# Editing a nanobody against a ChsH2 zinc ribbon protein

The target is the ChsH2 rubredoxin-like zinc ribbon domain-containing protein from a Thorarchaeota archaeon.

Target sequence: MSNIRIKASKCQECDKVIVPPRDLCPYCRHKSTGTNLIELRNEGEVLSFTELHKPPEGFNSPLKMALVKLEYDAVVLCLGAEDFNSQVEIGSLVNLTYDSEGRVRFSLE

Starting nanobody, numbered sequentially along the chain: QVKLEESGGGLVQAGGSLRLSCAASERIDSALLMAWFRQAPGAEREFVAVIIPIFGATYYADSVKGRFTISRDNAKVTVYLQMNNLKREDTAVYFCAVGLPGYGFVDPEDYDYWGQGTQVTVSS

Modelled complex:
Amino acid sequence: MSNIRIKASKCQECDKVIVPPRDLCPYCRHKSTGTNLIELRNEGEVLSFTELHKPPEGFNSPLKMALVKLEYDAVVLCLGAEDFNSQVEIGSLVNLTYDSEGRVRFSLE
Amino acid sequence: QVKLEESGGGLVQAGGSLRLSCAASERIDSALLMAWFRQAPGAEREFVAVIIPIFGATYYADSVKGRFTISRDNAKVTVYLQMNNLKREDTAVYFCAVGLPGYGFVDPEDYDYWGQGTQVTVSS
């Protein structure tokens, strides 16, 4: 259903894919000749997941966090969708969206 | 408000080692990001290393991978950068940073709190 695309940049030198997109690759900066803007599918695989019941100030409790791998092995640190109540585990397939503050959120779909 | 203070910089010969420390004014929540950046004269601040403590995940710039190790102590008030096999191109002011989750983790713009920096100079 969702056609949300994740904007990223691909380093012309090391081929790493960075989210959010950057003009210069943060990994190989002094060698970089630039990056190409690309769009990724918003589908990803959970690498790590946790739930915080006493999150930092400014976040609702509970705060769900995950490292999610996208296409081209791009890794995104994301938060659970605000009304997300489902269980996830390593290997779960998730979709990413952006919240109103520009943070990356995940949900099962 | 977290205040950060770096230490451990200095002059070292190429091939040598240094260990940088970053003392925080209070415990850093495991959900926060902790990173090192560096800035050479006339250059922009560049990514060196990050630790995402809640997952135990670390990421490094290619130029330091295999030579530098980021870590933190069990009290969660100190972040370290162990720098081995130092090269002249590692000469820079090194900055400690702390950031909130949900954005990125390899750019200076991803970080909210910064230390004052500590100078590392690698001589031949």

All structures and binding effects described here are computed predictions, not measurements.

## Round 1

Should G102D + G104Y be considered a gain-of-binding variant? No, it is predicted to lose a great deal of binding. In the baseline's CDR3, G102 forms a backbone hydrogen bond with target V104, and G104 grazes target V19 and P20. The variant has no reliable placement. The loop may need glycine's small size or flexibility, though either edit could be responsible.

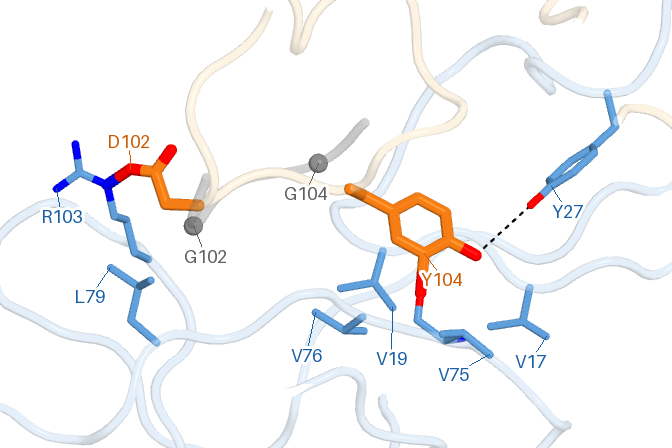
G102D + G104Y near target V19, Y27, V76 and R103, with old side chains gray, new ones orange and target residues blue. In every panel, a dashed line is a polar contact in that particular model; the discussion ignores those that don't recur across predictions.

## Round 2

Would dropping F55L + Y59P mean missing a better binder? No, predicted binding declines steeply. In CDR2, F55 lies against target S48, F49, T50, M65, A66, L67 and L77, while Y59 brushes target Y27, L67 and V75. The variant's binding geometry is uncertain. Leucine may fit that broad patch poorly, or proline, which lacks a backbone NH, may distort the binder.

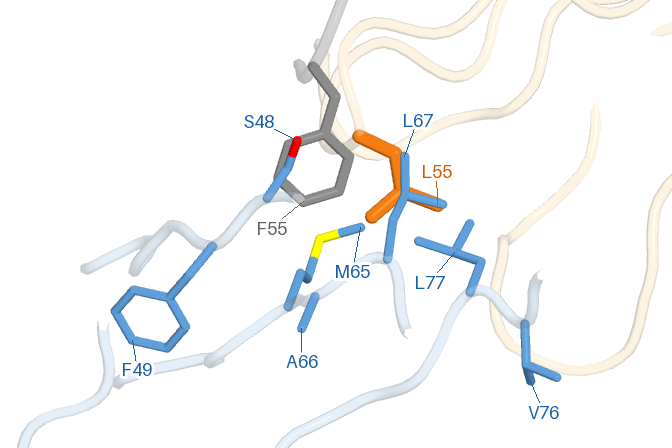
F55L laid onto the earlier design's pose, near target S48, F49, M65 and L67.

## Round 3

Could P101Y weaken the interaction with the target? Unlikely; it is predicted to strengthen it greatly, and becomes the baseline. In CDR3, P101 contacts target F59, M65 and L79. Tyrosine keeps F59 and L79 and trades M65 for target R103, its larger ring plausibly covering this mostly nonpolar surface better.

The pose also shifts. Binder D29 and A31 leave target P56, while the framework gains ground: A43 meets target R29, E44 meets target L24, and F47 forms a backbone hydrogen bond with target P26. Some of the benefit may come from this repositioning.

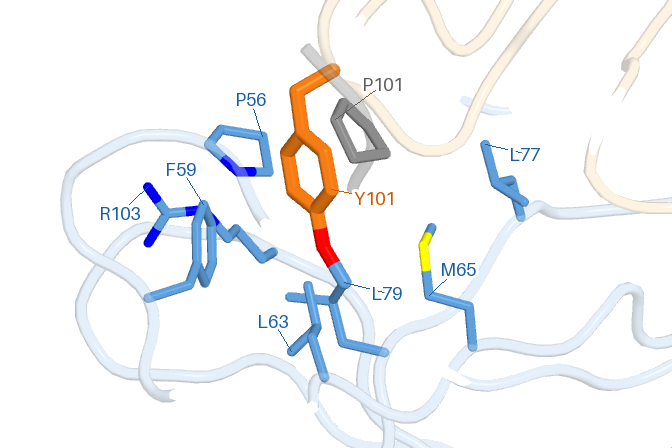
P101Y among target P56, F59, M65, L79 and R103.

## Round 4

Does L32Y + Y101F count as a gain-of-binding variant? No, its computed binding is far weaker. L32 in CDR1 rests on target M65, and binder Y101 on target F59, L79 and R103. The edits enlarge the first side chain and strip the hydroxyl from the second, and no dependable pose results. Crowding near M65 and the missing hydroxyl are both possible causes.

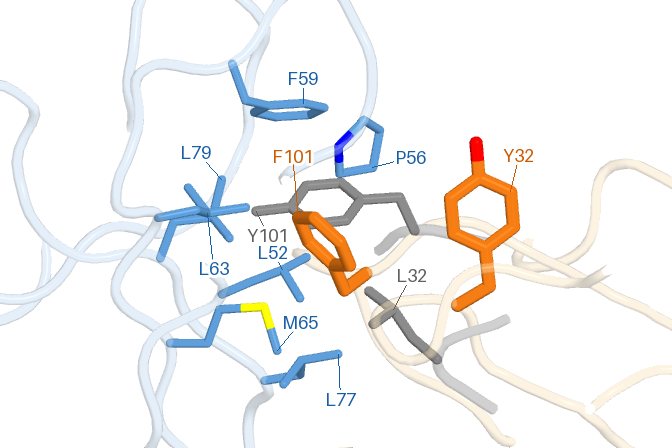
L32Y + Y101F near target F59, M65, L77 and L79.

## Round 5

If L32H + Y101F left the panel, would a better binder go with it? No, drop it; predicted binding falls sharply. Histidine puts a polar ring where leucine meets target M65, and again the placement is unreliable. Y101F is shared with round 4, which makes it a suspect, but both variants also remove binder L32, so neither edit is isolated.

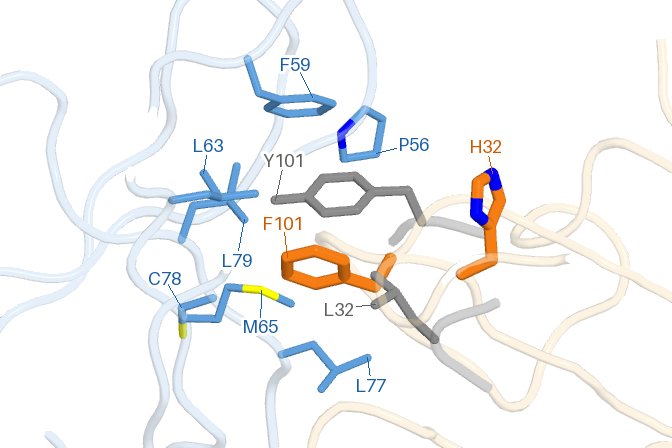
L32H + Y101F near target P56, F59, M65 and L79.

## Round 6

Might G102E + D107E weaken the interaction? Yes, it likely weakens it severely. Binder position 102 only skims target L77, before and after. Also in CDR3, D107 forms a salt bridge with target R22, whereas E107 touches that arginine without the bridge. Framework contacts with target L24 and R29 disappear too. The longer acid may misplace its charge, although G102E could contribute.

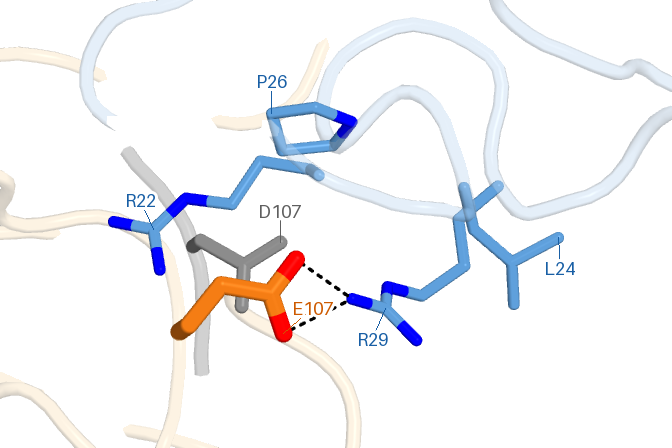
D107E beside target R22, L24, P26 and R29.

## Round 7

Should Y103I + F105L be considered a gain-of-binding variant? No, the prediction is a heavy loss. In the baseline's CDR3, Y103 sits against target V19, P20, V76 and V104 and shares a backbone hydrogen bond with target L77. Binder F105 covers target V75. The variant finds no convincing pose, so keeping both side chains hydrophobic appears insufficient.

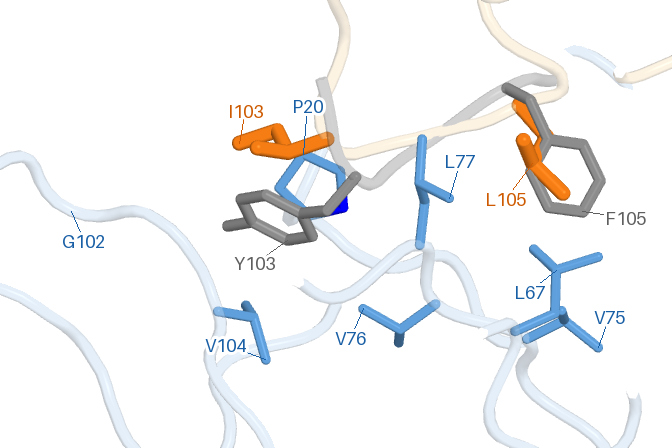
Y103I + F105L near target P20, V75, V76 and V104.

## Round 8

Would discarding L33D mean overlooking a better binder? No, binding is expected to decline drastically. L33 in CDR1 makes only glancing contact with target L77, yet the variant cannot be placed with confidence. So slight a contact explains little. A charge may be costly in these nonpolar surroundings, or leucine may support the binder's own loops.

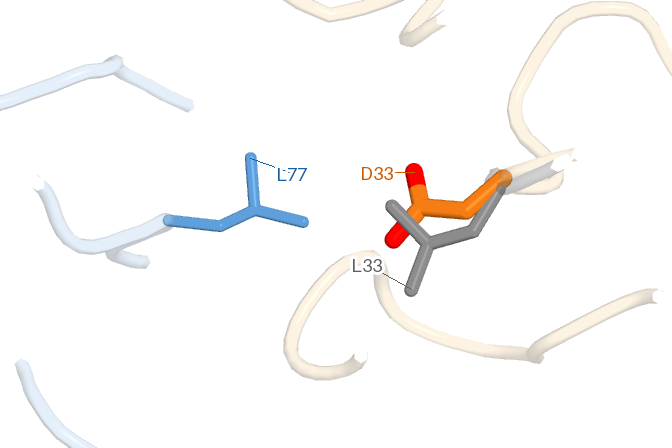
L33D laid onto the earlier design's pose, beside target L77.

## Round 9

Could Y103H weaken the interaction? Yes, the modelled weakening is large. Histidine is smaller and more polar than the tyrosine lying against target V19, P20, V76 and V104, and the variant has no trustworthy pose. This single edit shows that position 103 is sensitive in its own right, perhaps because histidine fills the nonpolar site poorly.

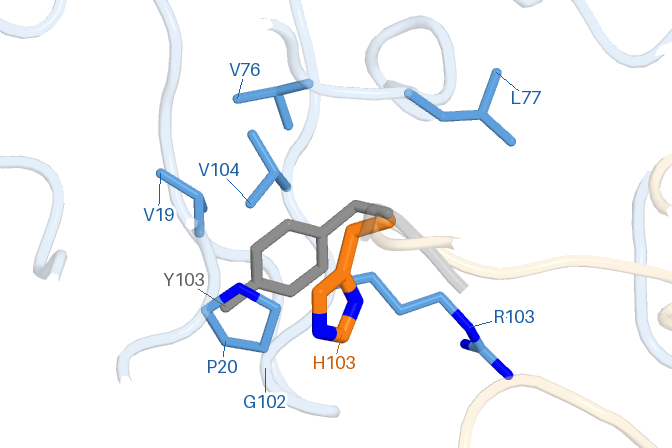
Y103H among target V19, P20, V76, L77 and V104.

## Round 10

Is F55M + F105I a gain-of-binding variant? Yes, it gains predicted binding, and both edits enter the baseline. M55 keeps target S48, T50, M65, A66 and L77 while releasing F49 and L67. I105 covers target V75, as phenylalanine did.

Nearby, binder I54 gains a backbone hydrogen bond to target T50, and binder Y101 now contacts target L77 and hydrogen-bonds to its backbone. The binder's E46 leaves target R29, and its Y103 leaves target V76. Slimmer hydrophobic side chains may let the loops settle against the target's strands, but neither edit can take the credit alone.

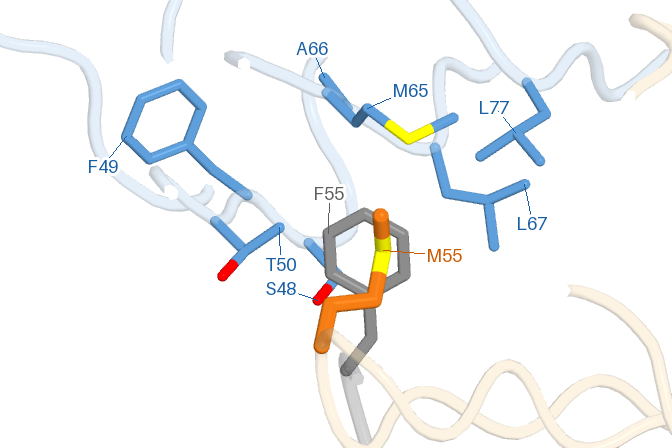
F55M against target S48, T50, M65, A66 and L77.

## Round 11

On the new baseline, would dropping Y103H mean missing a better binder? No, its predicted binding is again far poorer. Tyrosine contacts target V19, P20 and V104, with a backbone hydrogen bond to target L77. Histidine gives these up and touches target R103 instead. Binder Y101 also loses target M65 and L77, suggesting that Y103 helps hold its neighbor in place.

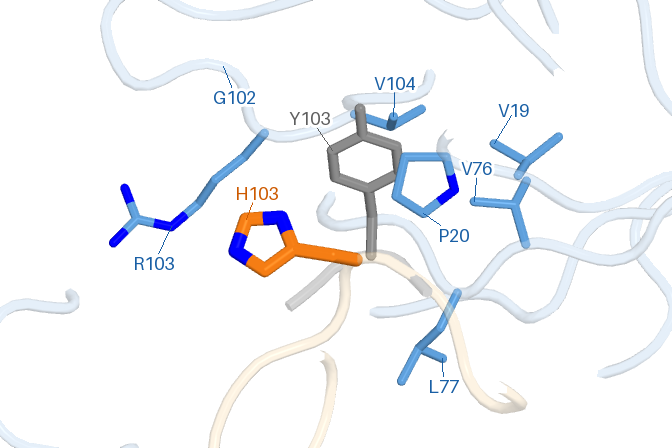
Y103H near target V19, P20, R103 and V104.

## Round 12

Is I52W liable to weaken the interaction? Yes, it is predicted to do so badly. I52 in CDR2 nestles against target L67, and with tryptophan the pose becomes uncertain. The bulky double ring probably needs more room than this spot offers.

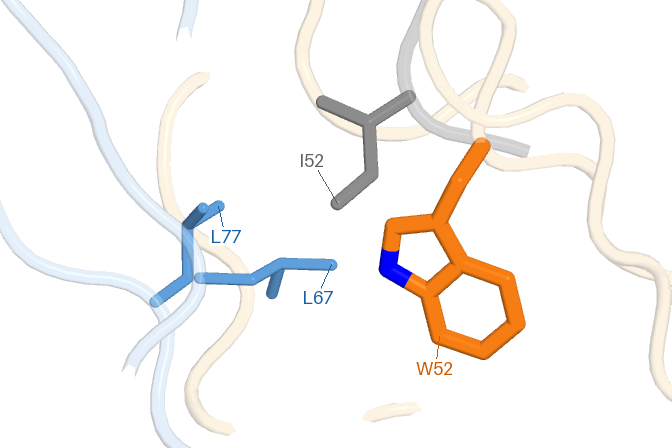
I52W beside target L67 and L77.

## Round 13

Should I54F + V106L be classed as a gain-of-binding variant? No, it loses much of its computed binding. I54 in CDR2 contacts target T50 and L52, whereas F54 keeps only L52 and loses the backbone hydrogen bond to T50. In CDR3, L106 meets target P26 and Y27 just as valine does, though binder E46 and E109 lose contact with target Y27 and R22, respectively. The ring may push CDR2 off T50, but the two effects cannot be separated.

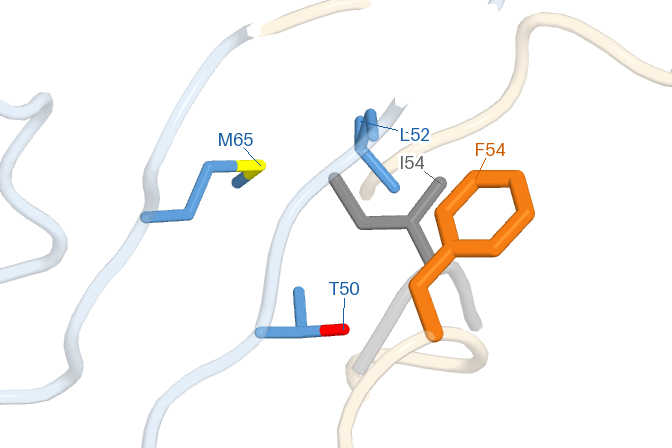
I54F near target T50, L52 and M65.

## Round 14

Would setting G104M aside cost the panel a better binder? No, predicted binding drops steeply. Binder G104 lies just within reach of target V19 and P20, and methionine leaves the complex without a credible pose. Together with round 1, this suggests that a large side chain does not fit, or that CDR3 needs a backbone shape that favors glycine.

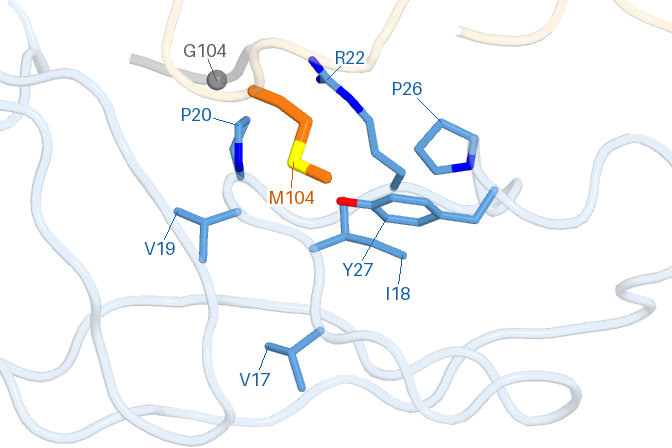
G104M near target I18, V19, P20 and Y27.

## Round 15

Could D110T weaken the interaction? Unlikely; predicted binding stays similar, and the baseline is unchanged. D110 in CDR3 forms a salt bridge with target R22, while threonine makes no lasting contact. Other contacts reshuffle: binder F47 loses packing against target P26 and Y27, while binder M55 gains target L67. The bridge seems dispensable, perhaps because binder D107 and E109 also pair with R22 in the baseline.

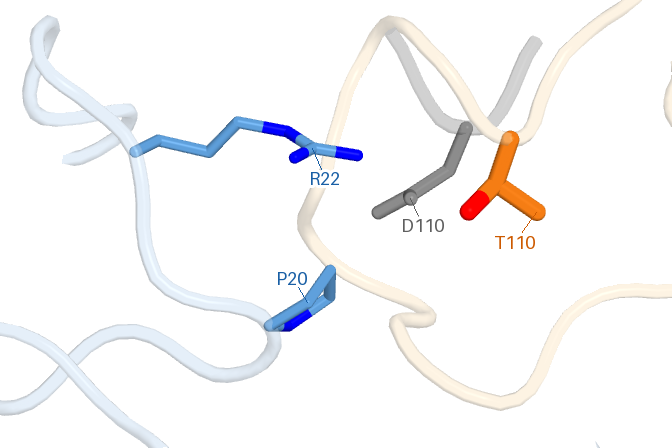
D110T beside target P20 and R22.

## Round 16

Does I52F qualify as a gain-of-binding variant? No, a large loss is predicted. Phenylalanine keeps isoleucine's contact with target L67 and adds target L77. However, binder I54 loses its hydrogen bond to target T50, binder M55 leaves target M65, and binder F47 loses packing against target P26. As with tryptophan, extra bulk seems the likely problem, here adding a local contact while dislodging neighbors.

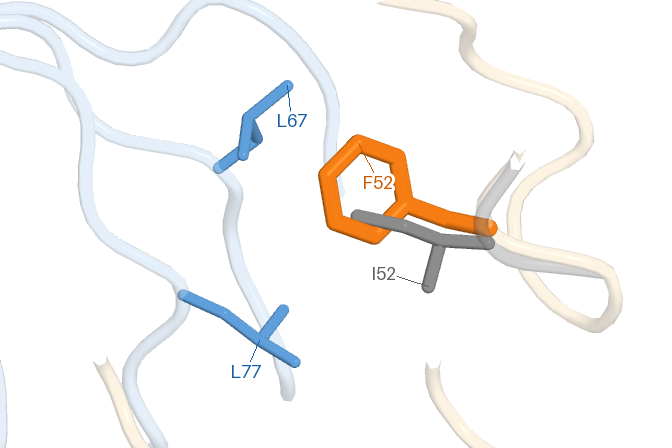
I52F against target L67 and L77.

## Round 17

Would leaving out Y103F mean missing a better binder? No, expected binding is much weaker. Phenylalanine abandons tyrosine's site at target V19, P20 and V104, along with the backbone bond to target L77, and moves to target F59, M65, L77 and L79. That is the patch binder Y101 occupies in the baseline, and Y101 loses M65 and its hydrogen bond to L77. The hydroxyl may help keep residue 103 in its own site, though the baseline contacts do not show how.

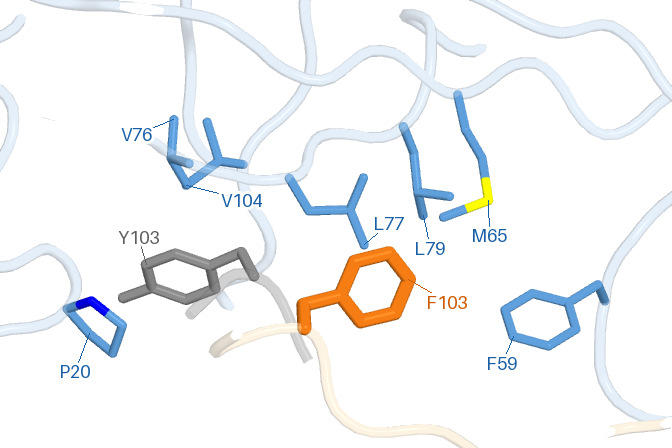
Y103F with target P20, F59, M65, L77, L79 and V104.

## Round 18

Might V106F + D110F weaken the interaction? Yes, it likely weakens it greatly. F106 still meets target P26 and Y27, while F110 exchanges the salt bridge with target R22 for contact with target P20. Binder E46 and F47 lose target Y27, and F47 loses its backbone bond to target P26. Since round 15 tolerates losing that salt bridge, added bulk at one or both positions is the likelier cause.

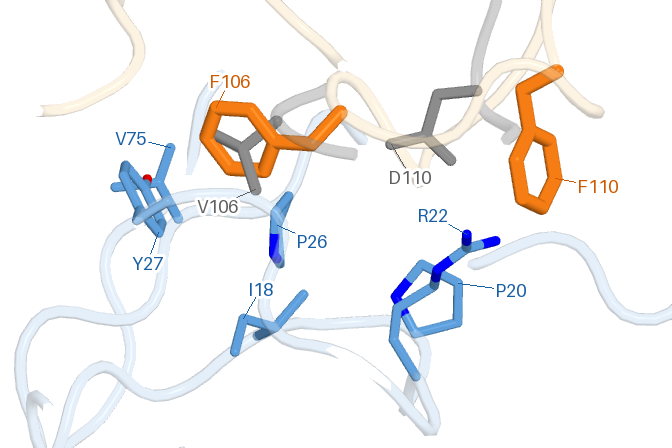
V106F + D110F near target P20, R22, P26 and Y27.

## Round 19

Should Y103K be considered a gain-of-binding variant? No, it is predicted to bind far less well. Lysine merely brushes target P20, V76, L77, E101 and G102, losing tyrosine's close packing and backbone hydrogen bond. Binder Y101 again loses target M65 and L77. A flexible, charged chain apparently cannot hold this site, and every replacement tried here points to a need for tyrosine's particular shape and chemistry.

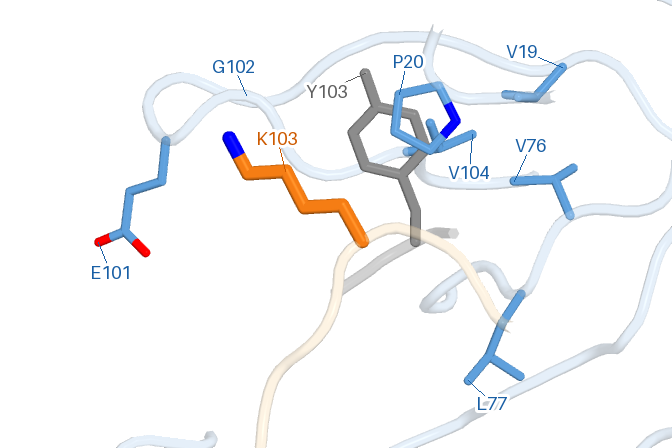
Y103K near target P20, V76, L77, E101 and G102.

## The resulting design

The best design is the baseline from round 10, carrying F55M + P101Y + F105I. It is predicted to bind far better than the starting nanobody, with a confidently modelled interface.

Final sequence: QVKLEESGGGLVQAGGSLRLSCAASERIDSALLMAWFRQAPGAEREFVAVIIPIMGATYYADSVKGRFTISRDNAKVTVYLQMNNLKREDTAVYFCAVGLYGYGIVDPEDYDYWGQGTQVTVSS

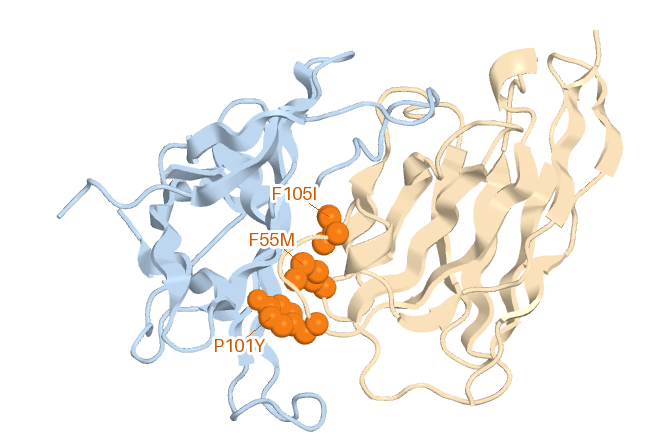
The whole final complex, with the target pale blue, the binder pale orange and side chains that differ from the start shown as orange spheres.

## What this target wants from a binder

The predictions favor two tyrosines in CDR3. Binder Y101 covers target F59, M65, L77, L79 and R103, binder Y103 lies against target V19, P20 and V104, and both hydrogen-bond to the backbone of target L77. Around them, the predictions support keeping G104 and L33 and, on evidence from paired edits only, G102 and L32.

Along the target's strands, moderately sized hydrophobic side chains are favored: binder I52 at target L67, binder I54 at target T50 and L52, and the jointly introduced M55 and I105 at target M65 and V75, respectively. Binder V106 and framework F47 cover target P26 and Y27. Acidic residues complement the target's positive charges, with binder D107 and E109 at R22, E46 at R29 and D62 at K16, while binder D110 appears optional.

The predictions argue against aromatic rings at binder position 52, a large side chain at 104, an acid at 33 and replacing Y103, even with phenylalanine. Added bulk at 54, 106 or 110 is also suspect, though tested only in pairs. A new contact is unlikely to pay if it costs the hydrogen bonds to target P26, T50 or L77.